# Reshaping a minibinder for a DUF86 domain-containing protein

Target, a DUF86 domain-containing protein: MTRTPVHHVEDALEHLGVVRSHLDHVPTQAGLALDAVCMRLSAAIESIGRLPGPMRDAVCSGKWDRARGLRNRLVHGYESVEPAEVLRALERELDPLERGLHDAATPS

Starting minibinder: SEARKARVKEIRIALVLGVLRARFLMRAPDANSPENQAKLRETQEALRALLAALEATKGPEEQEDFEFFKEVVAKYQ

Computed backbone of the complex, before any changes:
């Protein structure tokens, strides 16, 4: 049974859902909020990385190396991550990844 | 100064969070609901205020970041 790949897609989408929740409840310490967002974004990308190669490549539109690079940048911790650099990477990479995850979760 | 640089970083972090919030609100299945539209308007207003704060607080070394945030925030107005 190959339910494990579906669980990885679901885990990635769940992490993105938590990002949305964090953004709805911005705390008084914006730095902590950004750290939590970065942590969950990296966890979502890690879940994509656990997919079988063909499925991972489909989710990433063949650009897994770029997603992995983003994940590596995010895990350096909030002290080493410049806010503008995070946003630049997310502006480029997040929409395609999110679309690929939704396509993989609902293939019809 | 150290205080100014800390304040600039705080404003930039808030800008990132606000842009992401606007992005997720605009892409939600219920993006057109009155509740989500109100949240989006509040977020857009906050982003404009944060840009004004950044413009007032930044030094020359942050000018490129300011132009970037200005460009990105415009996409979510």
């Amino acid at each position: 049974m190959t339910r494990t790949p579906v669980h990885h897609v679901e885990d990635a989408l769940e992490h993105l859902g938590v990002v949305r929740s964090h953004l709805d409840h911005v705390p008084t310490q914006a730095g902590l909020a950004l750290d939590a967002v970065c942590m969950r974004l990296s966890a979502a990308i890690e879940s994509i990385g656990r997919l079988p190669g063909p499925m991972r490549d489909a989710v990433c539109s063949g650009k897994w190396d770029r997603a992995r690079g983003l994940r590596n940048r995010l895990v350096h911790g909030y002290e080493s991550v410049e806010p503008a650099e995070v946003l630049r990477a997310l502006e480029r990479e997040l929409d395609p990844l999110e679309r690929g995850l939704h396509d993989a979760a609902t293939p019809s | 100064s150290e205080a100014r640089k800390a304040r600039v970083k705080e404003i930039r972090i808030a800008l990132v969070l606000g842009v992401l919030r606007a992005r997720f609100l605009m892409r939600a299945p219920d993006a057109n609901s009155p509740e989500n539209q109100a949240k989006l308007r509040e977020t857009q207003e906050a982003l404009r205020a944060l840009l004004a704060a950044l413009e007032a607080t930044k030094g020359p070394e942050e000018q490129e970041d300011f132009e970037f945030f200005k460009e990105v925030v415009a996409k979510y107005q």

Every structure described here, and every gain, loss or tie in binding, is computed rather than measured.

## L17Y and F24K

If L17Y and F24K are made in the binder's first helix, does predicted binding suffer?

Result: Yes, it suffers badly, so the starting sequence remains the working design. Binder Leu17 rests against target Ala30, Ala33 and Leu34, while binder Phe24 covers target Val19, Arg20, Leu23 and Leu94. The candidate has no reliable modelled placement. Tyrosine may crowd the first patch and lysine brings charge to the largely nonpolar second, but their effects cannot be separated.

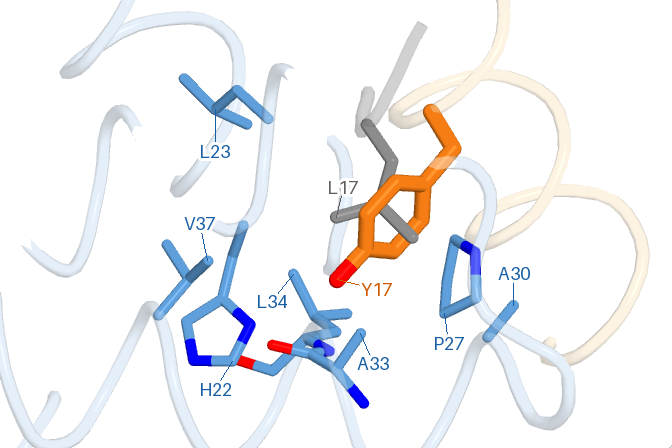
L17Y near target Ala30, Ala33 and Leu34, with the old side chain gray, the new one orange and target residues blue. Only one of the repeated predictions is pictured each time, with dashes for its possible hydrogen bonds; a bond that most other predictions lack is treated as absent in the text.

## R21G, D65L and F69L

Does predicted binding rise after R21G, D65L and F69L?

Result: No, it falls. Binder Arg21, in the first helix, touches target Leu23. In the binder's third helix, Asp65 grazes target Ala84 and Arg88, and Phe69 lies against target Ala84 and Leu87. How the candidate docks is uncertain. Glycine could loosen the helix, and the smaller Leu69 could cover less of the target.

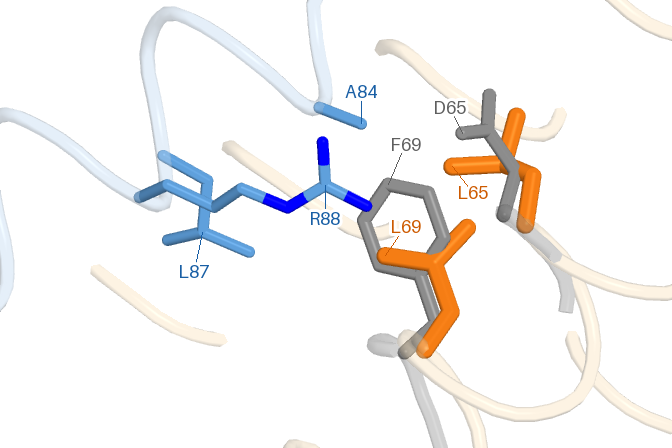
F69L and D65L beside target Ala84, Leu87 and Arg88.

## L17I and R27E

Do L17I and R27E sacrifice predicted binding strength?

Result: Yes, a great deal of it, and no dependable complex emerges. Binder Arg27, in the first helix, forms a salt bridge with target Asp95, so glutamate would probably turn attraction into repulsion. Isoleucine branches closer to the backbone than leucine and may also fit less well against target Ala30, Ala33 and Leu34.

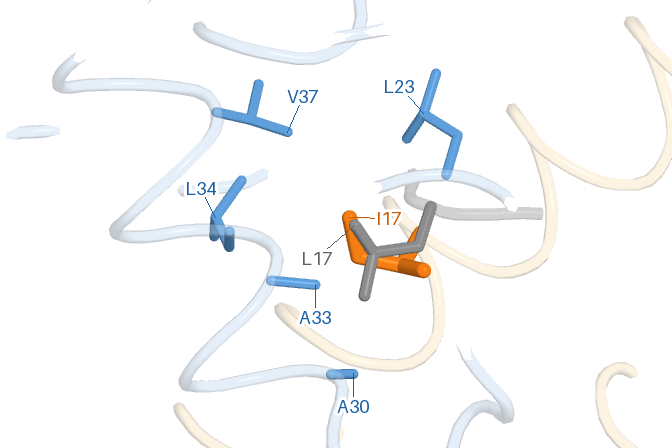
L17I beside target Ala30, Ala33 and Leu34.

## L20W and R23H

If the first helix takes L20W and R23H, is binding expected to suffer?

Result: Yes, severely. Binder Leu20 nestles against target Leu23 and Leu90, where tryptophan may be too bulky. Binder Arg23 lies along target Leu94 and pairs with target Asp95 and Glu98; histidine, shorter and mostly uncharged, is unlikely to do both jobs. These are inferences, since the candidate cannot be placed with confidence.

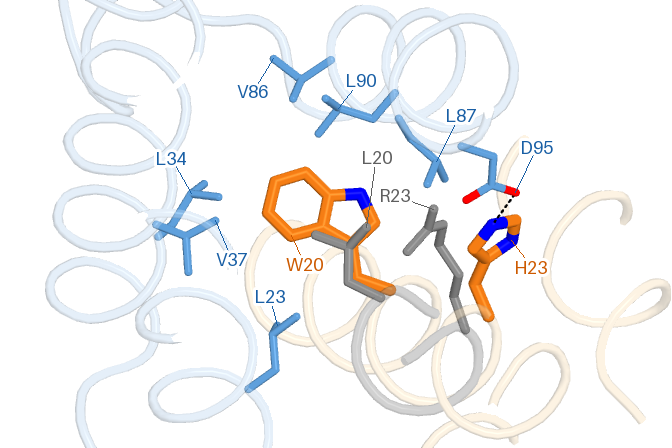
L20W and R23H near target Leu23, Leu90 and Asp95.

## L20P, R23S and F68D

Does computed binding go up with L20P, R23S and F68D?

Result: No, it drops sharply, and the bound arrangement is unresolved. Proline tends to break helices, and serine cannot reproduce the salt bridges of binder Arg23. Aspartate removes the third-helix ring that binder Phe68 lays across target Ala84, Leu87 and Arg88. Any of these could contribute.

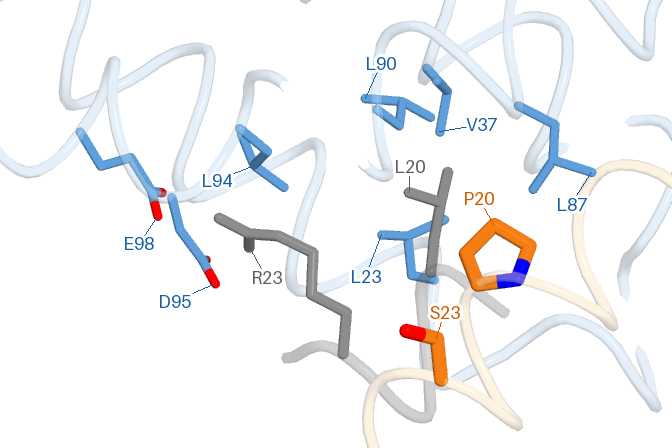
L20P and R23S near target Leu23, Leu90, Asp95 and Glu98.

## R23M, F24A and F68Y

Do R23M, F24A and F68Y cost the binder predicted strength?

Result: Yes, strength is lost. Methionine might still cover target Leu94 but has no charge for target Asp95 and Glu98. Alanine gives up the broad surface of binder Phe24, and tyrosine adds a hydroxyl to a ring used for packing. Without a trustworthy model of the complex, it is unclear which matters most.

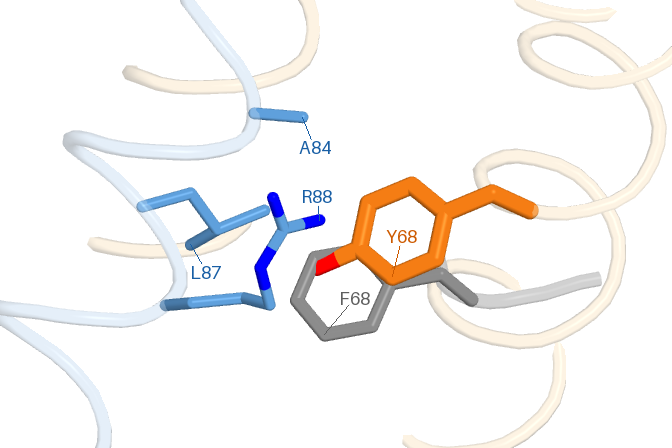
F68Y beside target Ala84, Leu87 and Arg88.

## I13E, R21L and D65L

If I13E, R21L and D65L are combined, does modelled binding suffer?

Result: Yes, heavily, and the candidate finds no convincing position on the target. Binder Ile13, in the first helix, sits among target Ala30, Gly31, Leu34 and Pro83, none of which can balance a charge. Burying glutamate there is a plausible cost, though the two accompanying leucines may share the blame.

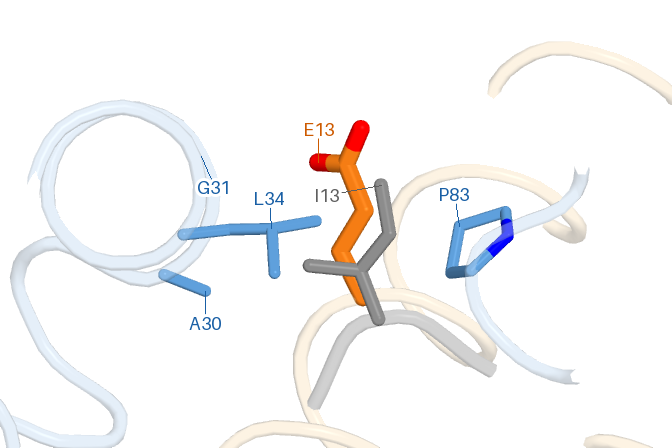
I13E among target Ala30, Gly31, Leu34 and Pro83.

## K9R

Does predicted binding rise after K9R?

Result: No, it stays about flat, and the replacement is not kept. Binder Lys9, in the first helix, only brushes target Tyr78. Arginine hydrogen-bonds to the backbone of target Tyr78 and Val81 and leans on target Pro83. The added contacts bring no clear benefit, perhaps because they displace equally good bonds to water.

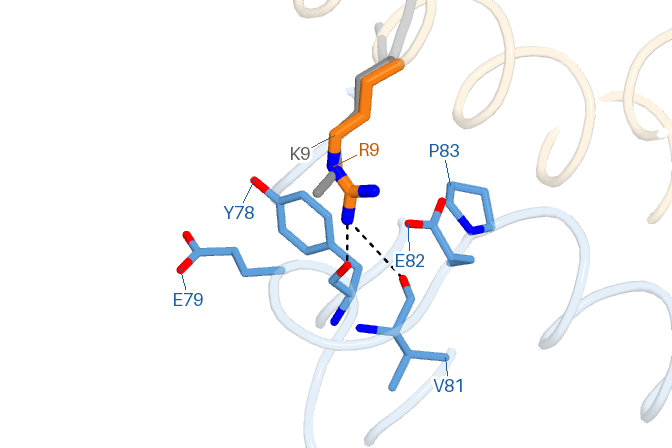
K9R beside target Tyr78, Val81 and Pro83.

## R23Y

Does R23Y sacrifice computed binding strength?

Result: Yes, it does, and the docking becomes uncertain. This replacement isolates binder Arg23. Tyrosine offers a nonpolar surface for target Leu94 but cannot form salt bridges with target Asp95 and Glu98. A need for a long, positive side chain would also fit the losses in candidates carrying histidine, serine or methionine here.

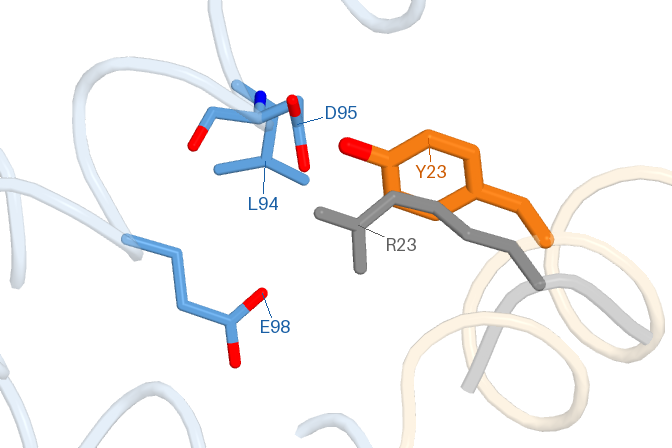
R23Y beside target Leu94, Asp95 and Glu98.

## L17M and F69M

If L17M and F69M are introduced, does predicted binding suffer?

Result: Yes, it weakens, with no well-defined complex to inspect. Both binder positions stay hydrophobic, so greasiness alone seems insufficient. Flexible methionine may fit less snugly than leucine against target Ala30, Ala33 and Leu34, or than phenylalanine against target Ala84 and Leu87.

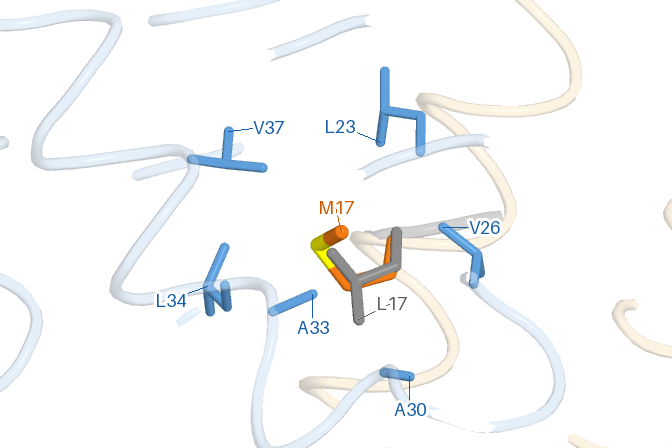
L17M near target Ala30, Ala33 and Leu34.

## Y76R

Is binding expected to rise after Y76R?

Result: Yes, it rises greatly, and this candidate becomes the working design. Near the end of the third helix, binder Tyr76 hydrogen-bonds to target Glu91; arginine makes a salt bridge instead, which likely suits that acid better. Contacts also appear along the binder's first helix: Leu20 reaches target Leu87, Arg21 pairs with target Asp24, and Arg27 settles against target Asp95. The benefit may therefore extend across the interface.

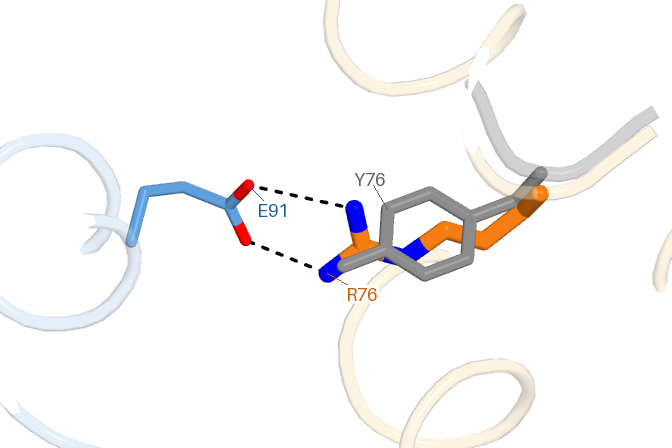
Y76R beside target Glu91.

## M26I and A46Q

Do M26I and A46Q give up predicted binding strength?

Result: No, strength improves, and both join Y76R in the working design. Binder position 26 lies in the first helix and position 46 in the second. Neither keeps steady contact with the target before or after replacement, so the contacts do not explain the gain.

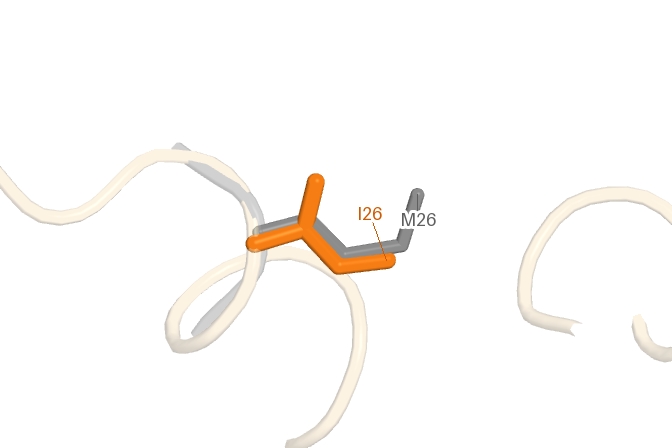
M26I, with no target residue near enough to be drawn.

## E64V

If E64V is made in the third helix, does modelled binding suffer?

Result: Yes, it suffers greatly. Binder Glu64 only skims target Arg88, and valine makes no lasting contact, yet the whole binder shifts. Its Glu10 gains hydrogen bonds to the backbone of target Ala30 and Gly31, and its Ile13 meets that glycine, but its Leu17 leaves target Ala30, Ala33 and Leu34. Losing that packing may explain the drop, though why the binder moves is unclear.

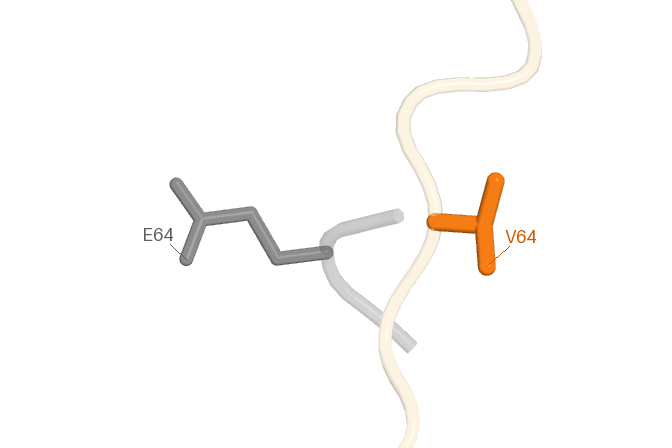
E64V, with the earlier binder overlaid on the new pose and no target residue close enough to draw.

## T57S and D65S

Does computed binding increase with T57S and D65S?

Result: Yes, it increases, and both replacements are carried forward. In the preceding working design, binder Asp65 touches target Ala84 and forms a salt bridge with target Arg88; serine merely grazes the alanine. Binder Lys75 also loses its bridge to target Glu91, while binder position 57, in the second helix, has no steady contact either way. These contact losses leave the improvement unexplained.

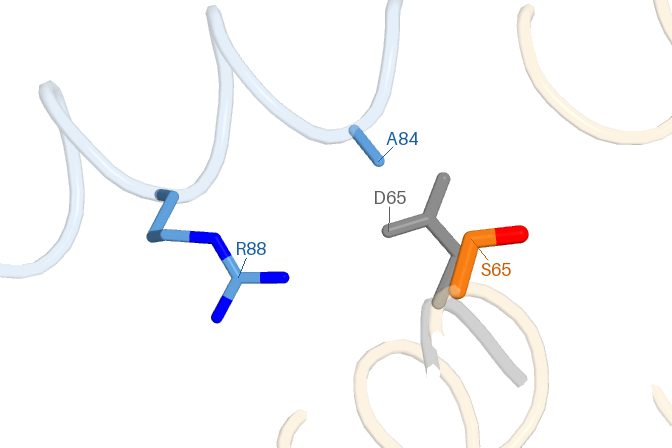
D65S beside target Ala84 and Arg88.

## R12E and F68I

Do R12E and F68I sacrifice predicted strength?

Result: No, strength is roughly preserved, though the working design stays as it is. Binder Arg12, in the first helix, pairs with target Glu82; glutamate puts like charges together but still touches target Pro83. Binder Ile68 retains target Ala84 and Arg88 but loses target Leu87, as do binder Val16 and Leu20. New packing may compensate, with binder Val72 reaching that leucine and binder Phe69 meeting target Pro83.

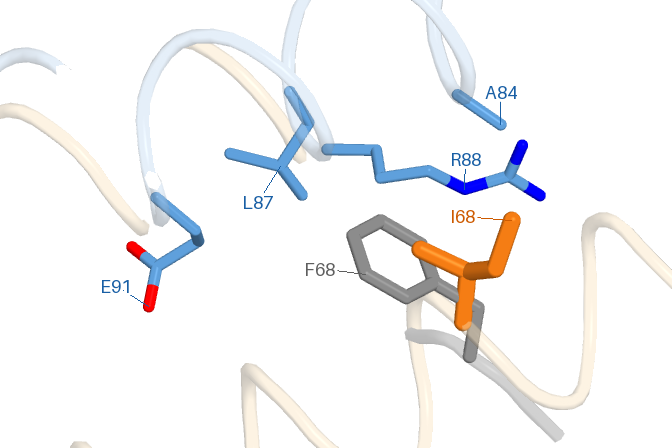
F68I near target Ala84, Leu87, Arg88 and Glu91.

## R27S and F68Q

If R27S and F68Q are made together, is binding expected to suffer?

Result: Yes, by a wide margin. Neither new side chain holds on to the target, so the binder loses the bridges from its Arg27 to target Asp95 and Glu98, along with the packing of its Phe68. Binder Leu17 trades target Ala33 and Leu34 for Pro27, and binder Arg12 leaves target Pro83. New hydrogen bonds from binder Glu10 to the backbone of target Ala30 and Gly31 apparently cannot make up the difference.

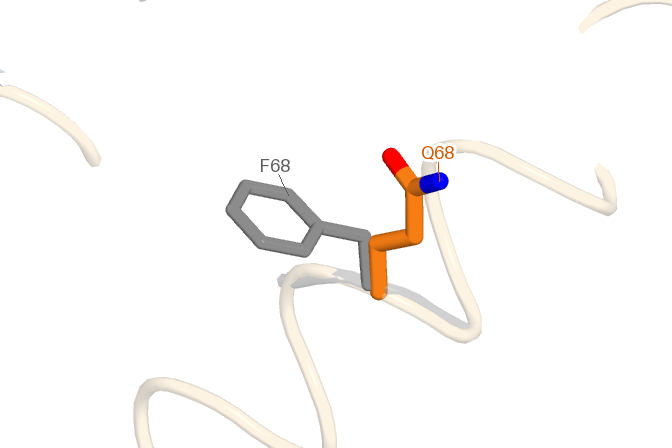
F68Q, with the earlier binder superimposed on the new pose and no target residue within drawing range.

## F24Y, F68S and V72K

Does predicted binding climb after F24Y, F68S and V72K?

Result: No, it falls steeply, and no credible placement is found. Tyrosine may push a hydroxyl among target Val19, Leu23 and Leu94, while serine removes the ring of binder Phe68. Binder Val72, in the third helix, touches target Glu91, so lysine could in principle pair there, but it does not rescue this combination.

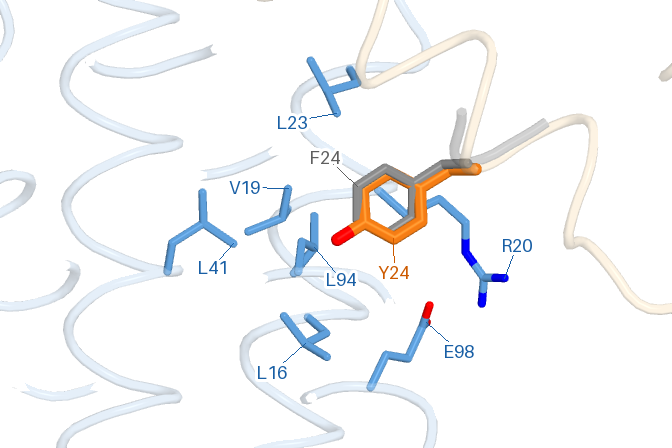
F24Y laid onto the earlier design's pose, near target Val19, Arg20, Leu23 and Leu94.

## A3E, K9R and R12Q

Do A3E, K9R and R12Q, all in the first helix, sacrifice modelled binding strength?

Result: No, strength improves, and all three enter the working design. Binder position 3 has no steady target contact before or after. Binder Lys9 rests on target Tyr78, whereas arginine only brushes target Tyr78, Val81, Glu82 and Pro83. Binder Gln12 keeps target Pro83 but gives up the bridge to target Glu82. The contacts offer no clear explanation, and no single replacement can take the credit.

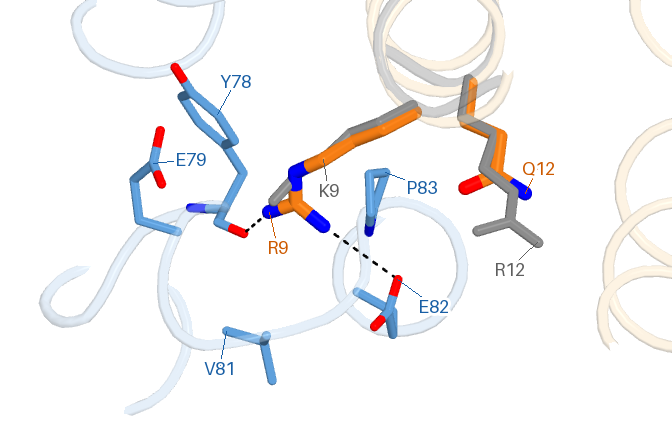
K9R and R12Q near target Tyr78, Val81, Glu82 and Pro83.

## The final design

The best design overall carries A3E, K9R, R12Q, M26I, A46Q, T57S, D65S and Y76R. It is predicted to bind far better than the starting minibinder, and its interface is modelled with confidence.

Final sequence: SEERKARVREIQIALVLGVLRARFLIRAPDANSPENQAKLRETQEQLRALLAALEASKGPEEQESFEFFKEVVAKRQ

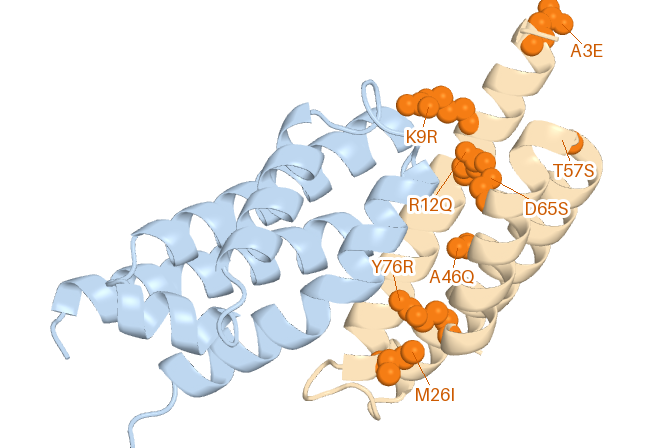
The whole final complex, with the target pale blue, the binder pale orange and side chains that differ from the start as orange spheres.

## What does this target want from a binder?

The predictions favor a well-fitted hydrophobic face. On the binder's first helix, Ile13 and Leu17 cover the patch around target Ala30 and Leu34; Val16, Val19 and Leu20 gather around target Leu87; and Phe24 spans target Val19, Arg20, Leu23 and Leu94. From the third helix, binder Phe68 and Phe69 cover target Ala84 and Leu87. Isoleucine is tolerated at binder position 68 in one combination, while every candidate with a more polar residue there loses ground, always alongside other replacements.

They also favor long, positive side chains facing the target's acidic stretch: binder Arg23 and Arg27 for target Asp95 and Glu98, and binder Arg76 for target Glu91. Single replacements support the arginines at 23 and 76 most directly. Binder Lys39 also pairs with target Asp24 in the final model, though its value is untested. Some salt bridges appear dispensable, since those from binder positions 12, 65 and 75 vanish in improved candidates.

The predictions argue against charge in the nonpolar patches, proline or glycine within the first helix, and large changes in size at binder positions 20 and 24, although this evidence comes from combined replacements. They also counsel care at the margins, where E64V alone shifts the modelled binder and greatly weakens its predicted binding.